# A nanobody against GH15401, residue by residue

The surface this nanobody covers on GH15401, a protein from Drosophila grimshawi, has two parts: a helical face rich in leucine and alanine, with a prominent glutamate, and an adjoining loop with exposed backbone.

Target sequence: MHARCMSTTGLSEELMNEAHKGKLPSDQTFKCFLHCMFDMFGLVDHNNDMHLDSLLEVLPPEIHPNIKKLADACDMKKGADGCDTVYQAVLCYLETDGAFIADAMNDLLG

Starting nanobody: DVQLQASGGGSVQAGGSLRLSCVASQNIDDKWPKGWYRQVPGSQRERVALIVRRFIYLAGSVEGRFTISRDNAKNSIYLQMNNLKPEDSAVYYCRAKLSSEYWGQGTQVTVSS

Computed backbone of the complex, before any changes:
């Protein structure tokens, strides 16, 4: 999953290593890597609209309040393009519920 | 209630450096997002830097020039600003997001060409 999205977007191993260490790059390839990952999970559609609420169908009810809070705060955010839209959403998630999201980011980045 | 006190702003020439400090009135666990934002009159606040646990974000316009860090023993976060440019001129605010959102009072940074 990571390798596929790295190949598709051209994200370098150097930038991915920095992201694993916690330094979130602003490079377009990293933004598009996130878009690729979100697209594979069905969290962004072909119009680049965010659908974080789609997670409510597959995740335990105990974390639904966290997901709803993030969707309500962040799903309407738009960036300069689809990749930037996902990137700005992730930054919004970190700002809104960073404790919850920091754990999810570990899983997303591997 | 948490109170945040920002300091370290000032006037410098382009290419110069400044270090902003934000001291919290109490310890704020690393899990709670903390960051620096800046605002020019007439514009919305712009996210400059964010730190949450090990994760760090820096705006693309400052990446490679600014560094965010924290010192939990001093209840502080910092923004090291190197190679400053006139477009970095703004009021800089620190923020911590716990259950509620807390903002510092701001510190002015002015970079002359």
């Amino acid at each position: 999953m990571h390798a596929r999205c790295m190949s598709t977007t051209g994200l370098s191993e150097e930038l991915m290593n920095e992201a694993h260490k916690g330094k979130l790059p602003s490079d377009q390839t990293f933004k598009c890597f996130l878009h690729c990952m979100f697209d594979m999970f069905g969290l962004v559609d072909h119009n680049n609209d965010m659908h974080l609420d789609s997670l409510l169908e597959v995740l335990p009810p105990e974390i639904h309040p966290n997901i709803k809070k993030l969707a309500d705060a962040c799903d309407m955010k738009k960036g300069a393009d689809g990749c930037d839209t996902v990137y700005q959403a992730v930054l919004c998630y970190l700002e809104t519920d960073g404790a919850f999201i920091a754990d999810a980011m570990n899983d997303l980045l591997g | 209630d948490v109170q945040l006190q920002a300091s370290g702003g000032g006037s410098v020439q382009a290419g110069g450096s400044l270090r902003l400090s934000c001291v919290a009135s109490q310890n704020i666990d690393d899990k709670w997002p903390k960051g620096w934002y800046r605002q020019v009159p007439g514009s919305q606040r712009e996210r400059v830097a964010l730190i949450v646990r090990r994760f760090i974000y820096l705006a693309g316009s400052v990446e490679g020039r600014f560094t965010i860090s924290r010192d939990n023993a001093k209840n502080s976060i910092y923004l090291q600003m190197n190679n400053l440019k006139p477009e970095d001129s703004a009021v800089y605010y620190c923020r911590a997001k716990l259950s509620s959102e807390y903002w510092g009072q701001g510190t002015q940074v002015t970079v002359s060409s």

Residues are numbered sequentially along each chain, without an antibody numbering scheme, and mutations always refer to the binder. All structures and binding changes here are computed predictions, not measurements.

At the start, the binder's CDR2 spans both parts, with I56 hydrogen-bonding backbone to backbone with the target's G22 and L24. Framework residues Y37 and R47 meet the target's E95 through a hydrogen bond and a salt bridge, respectively. Each variant is made from, and compared with, the best design so far.

## The helical face and its rim

The first variant is L50W + K97Y. The binder's L50 packs on the target's E95, while its K97, in CDR3, lies near the like-charged target residue K69. The pair is predicted to be neutral and is not kept. W50 reaches the target's L91 and L94 and hydrogen-bonds to E95, and Y97 rests on T96, but contacts with the target's Y87 and S26 disappear, perhaps offsetting these additions.

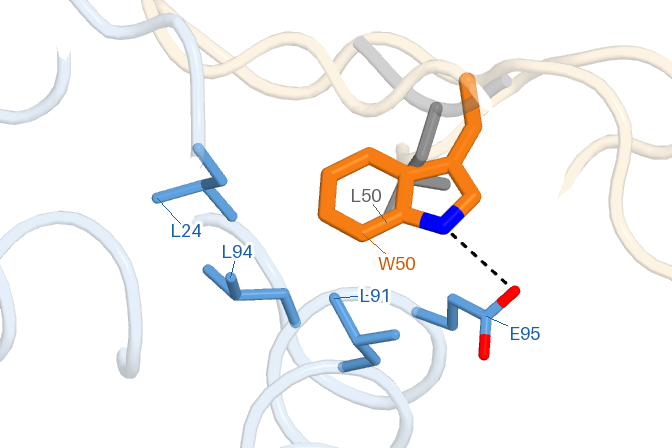
L50W beside target residues L24, L91, L94 and E95, with the old side chain gray, the new one orange and the target blue. Dashes in these pictures mark polar contacts in a single prediction; the discussion ignores those that don't recur across predictions.

L50Y + R54Y changes the same leucine along with an arginine that hydrogen-bonds to the target's N106 and H20 backbone. Computed binding goes down sharply. No reliable bound arrangement emerges, so neither tyrosine can be singled out.

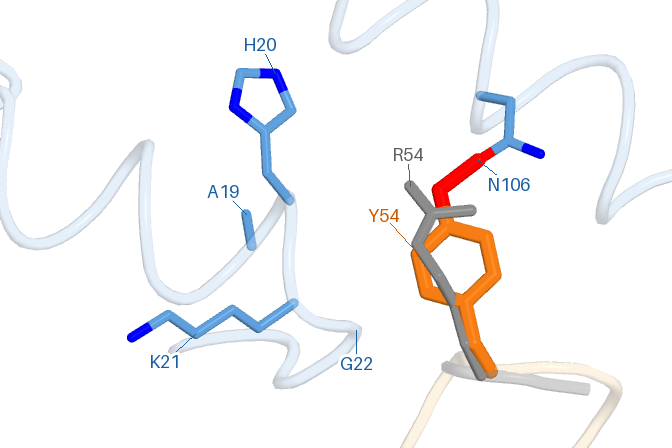
R54Y near target residues H20, K21, G22 and N106.

L50F alone replaces the leucine lying against the target's E95. It is a better predicted binder and becomes the best design so far. F50 covers the target's L91 and L94 as well as E95, and neighboring binder residue V52 now reaches L94 too. The flat, nonpolar ring probably buries this leucine patch more fully.

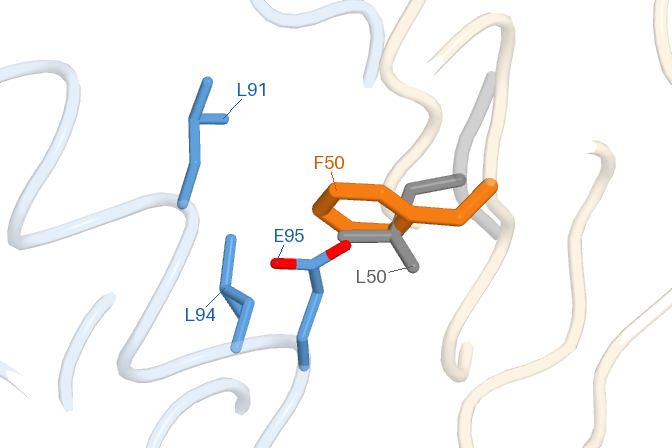
L50F with target residues L91, L94 and E95.

R54T shortens the side chain that links the target's H20 backbone and N106. The calculation disfavors it. Threonine only grazes the target's K21 and G22, and is probably too short to bridge the gap.

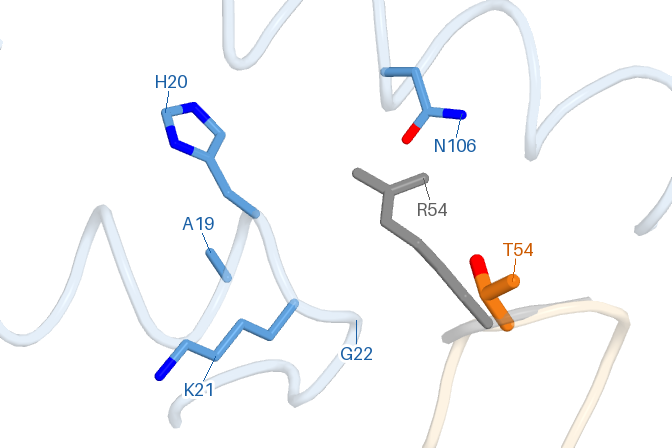
R54T among target residues H20, K21, G22 and N106.

## CDR2 between loop and helices

I56K + K97R alters the residue paired with the target's loop backbone and the lysine near the target's K69. Computed binding is essentially unchanged, and neither mutation is kept. K56 preserves the bonds to the target's G22 and L24, plausibly because they involve only main-chain atoms. R97 merely brushes the target's E95 and T96.

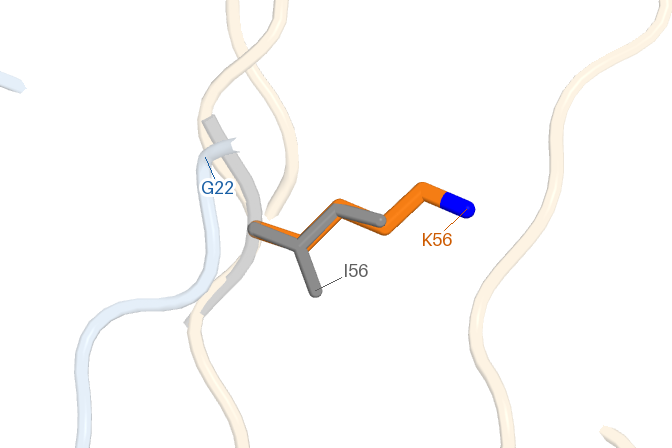
I56K next to the target's G22.

V52Y enlarges a valine that sits on the target's L94 and G98. The result is a large predicted loss, with no dependable placement of the nanobody. Glycine lets a partner come very close to a helix, so there is probably no room for a tyrosine ring.

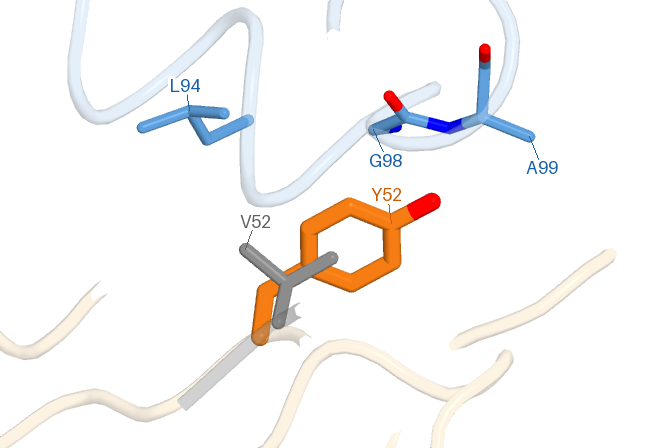
V52Y facing target residues L94, G98 and A99.

Y57K replaces a ring packed against the target's Y87 and L91. This is a much poorer predicted binder. Lysine still touches both, reaches L24, and hydrogen-bonds to S26 and Y87, while the binder's R47 and E63 lose polar contacts with the target's Q88 and K23. Partly burying a charge among nonpolar side chains may cost more than the new bonds repay.

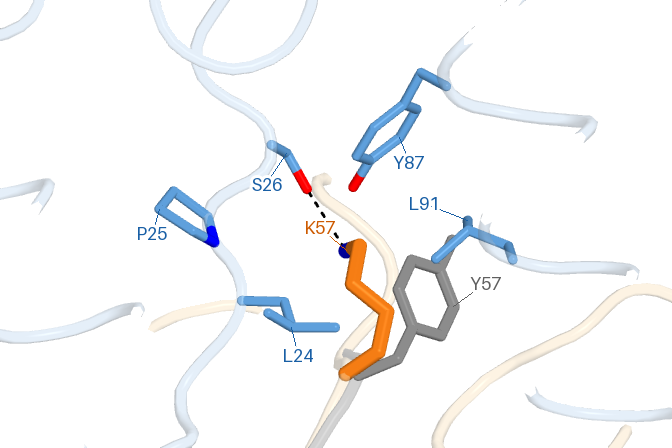
Y57K among target residues L24, P25, S26, Y87 and L91.

R54W puts a bulky ring in place of the arginine bonded to the target's H20 backbone and N106. It is strongly disfavored by the calculation. Tryptophan leans on N106 but makes neither hydrogen bond, suggesting that packing is a poor substitute at this polar spot.

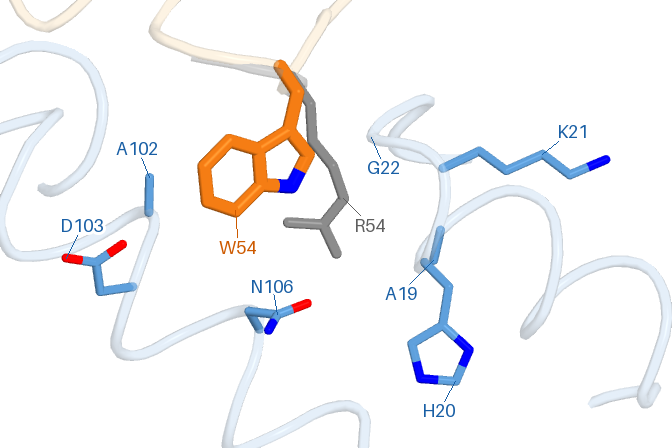
R54W near target residues H20, K21, A102 and N106.

R53K changes an arginine that, in the best design so far, packs on the target's A99 and A102 and forms a salt bridge with D103. Computed binding goes up, and K53 joins F50 going forward. Lysine keeps both alanine contacts but gives up the salt bridge. Elsewhere, the binder's K97 settles on the target's T96 and two other polar contacts vanish. These contacts do not readily explain the gain.

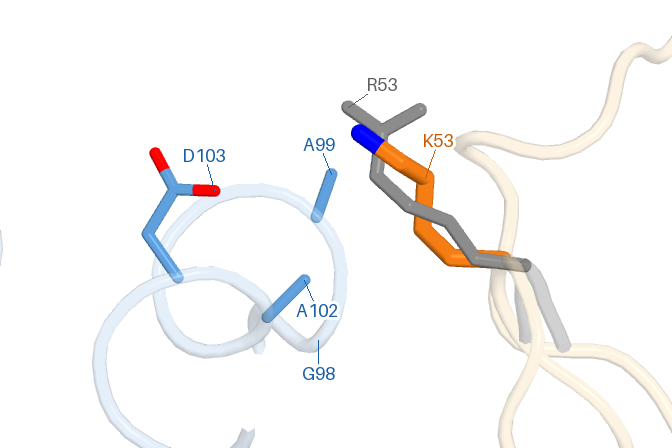
R53K beside target residues G98, A99, A102 and D103.

I56Y + Y57R changes both the residue paired with the target's G22 and L24 and the ring on its Y87 and L91. The pair is predicted to be severely deleterious, and no credible complex is found. A positive charge at 57 is the likelier cause, given Y57K, though Y56 may contribute.

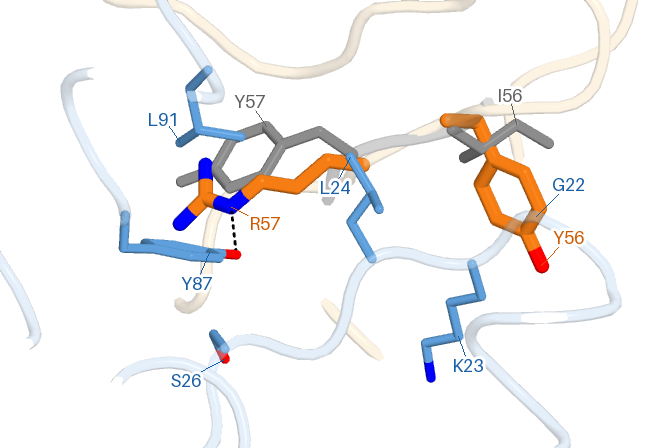
I56Y + Y57R with target residues G22, L24, S26, Y87 and L91.

## The leucine patch and the N106 edge

F50H + R54Y replaces the phenylalanine on the target's L91, L94 and E95 and the arginine linking its H20 and N106. Computed binding falls steeply, again without a trustworthy docking arrangement. A polar histidine may suit the leucines poorly, but its effect cannot be separated from the tyrosine's.

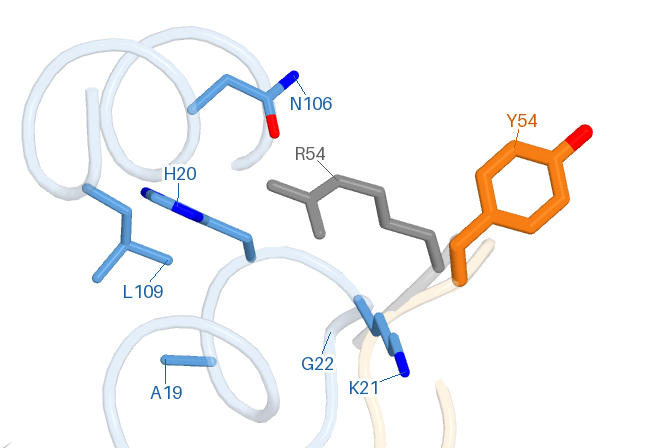
R54Y, overlaid on the earlier design's pose, near target residues H20, K21, G22 and N106.

F55H + I56W alters a ring packed on the target's G22, L94, A102 and M105, plus its backbone-paired neighbor. The calculation is indifferent, so the pair is dropped. H55 retains A102 and M105 and hydrogen-bonds to N106 and the A102 backbone. W56 keeps the loop pairing and lies on the target's G22 and K23. The new contacts may simply balance the lost packing.

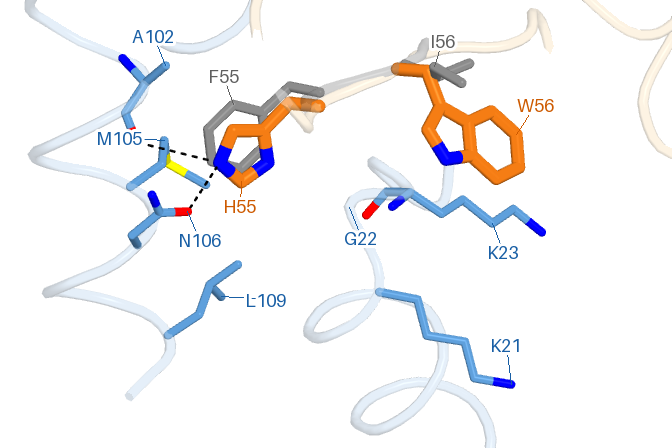
F55H + I56W among target residues G22, K23, A102, M105 and N106.

R54Y + I56T changes two binder residues that bond to target backbone, at H20 and at G22 and L24 respectively. A large predicted loss follows. T56 maintains the pairing, and Y54 hydrogen-bonds to the target's N106 but misses H20. Tyrosine at 54 is the likelier culprit, since every variant carrying it fares badly, although it is never tested alone.

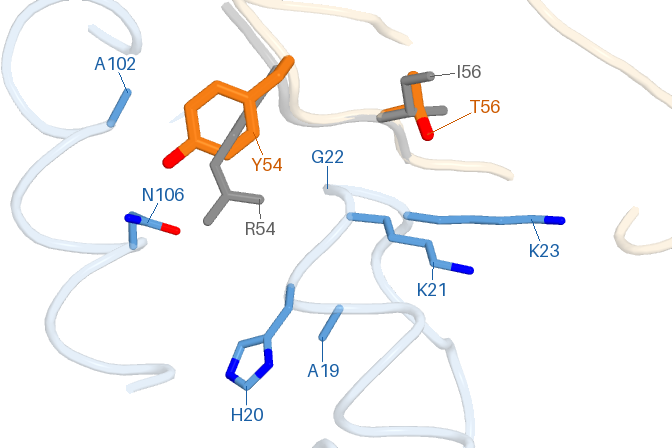
R54Y + I56T near target residues H20, G22, K23 and N106.

## CDR1, CDR2 and CDR3 around the periphery

K31D + R54N reverses the charge of a CDR1 residue resting on the target's A99 and replaces the arginine bonded to its H20 and N106. The combination is predicted to be beneficial, and both mutations are carried forward. D31 still rests on A99, while N54 hydrogen-bonds to N106 and the target's K21 backbone. The small amide appears able to bridge the same gap, but the gain could come from either mutation.

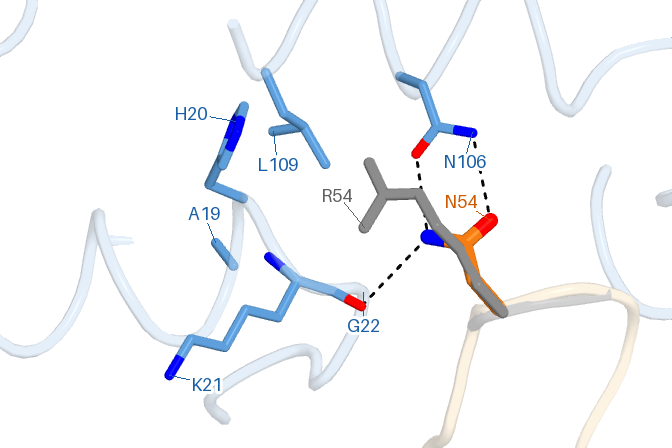
R54N with target residues H20, K21, G22 and N106.

N54R + Y57V swaps the asparagine linking the target's K21 and N106 back to arginine and shrinks the ring on its Y87 and L91. Computed binding holds about level, and the best design so far stands. R54 recovers its H20 and N106 bonds, and V57 packs on the target's L24 and L91. Unless the two effects cancel, either bridging residue serves at 54, and 57 can do without a ring if it stays nonpolar.

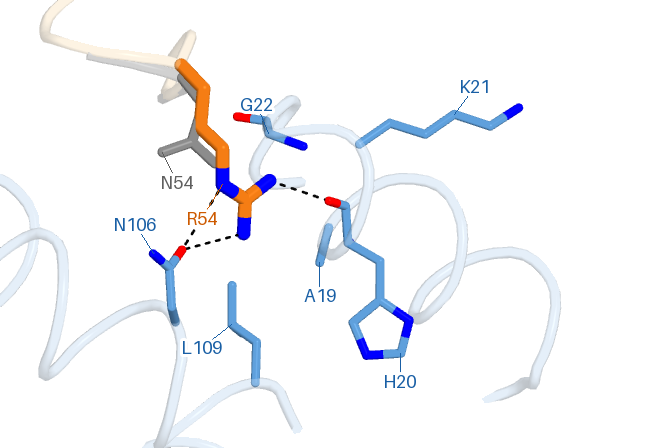
N54R beside target residues H20, K21, G22 and N106.

P33A + K97Q changes binder residues that lie on the target's E95 and T96, respectively. There is no appreciable predicted change, and the pair is not kept. Both replacements preserve those contacts, suggesting tolerant positions. The binder's N54 loses its bond to the target's K21 backbone, so that bond alone may not be decisive.

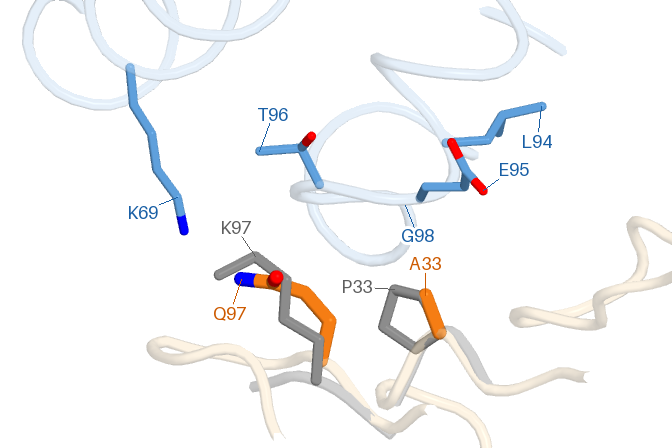
P33A + K97Q near target residues K69, L94, E95, T96 and G98.

## What the target asks of a binder

The best design overall carries K31D + L50F + R53K + R54N and is a far better predicted binder than the starting nanobody.

Final nanobody: DVQLQASGGGSVQAGGSLRLSCVASQNIDDDWPKGWYRQVPGSQRERVAFIVKNFIYLAGSVEGRFTISRDNAKNSIYLQMNNLKPEDSAVYYCRAKLSSEYWGQGTQVTVSS

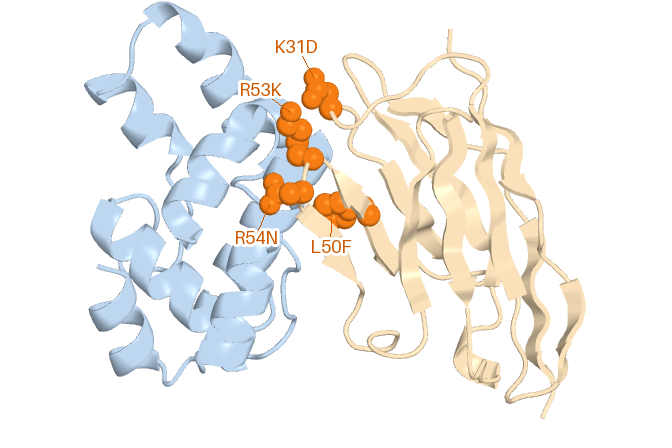
The whole final complex, with the target pale blue, the binder pale orange and side chains that differ from the start as orange spheres.

The predictions favor an interface carried by CDR2, with nonpolar side chains on the helical face: phenylalanine at binder position 50 over the target's L91 and L94, a small residue such as valine at 52 against G98, and tyrosine, or possibly valine, at 57 against L91. Binder residues Y37 and R47 supply polar partners for the target's E95, though neither is varied.

Toward the target's A102 and N106, the calculation prefers lysine to arginine at binder position 53 and accepts phenylalanine or, in one paired variant, histidine at 55. At 54 it favors asparagine or arginine, which can reach both N106 and the backbone around H20 and K21. Position 56 contributes mainly backbone bonds and, like 33 and 97, appears to accept varied side chains. D31 belongs to a favored pair but has no separately established benefit.

The changes to avoid, by these predictions, are a bulky ring at 52, threonine or large aromatics at 54, and a positive charge at 57.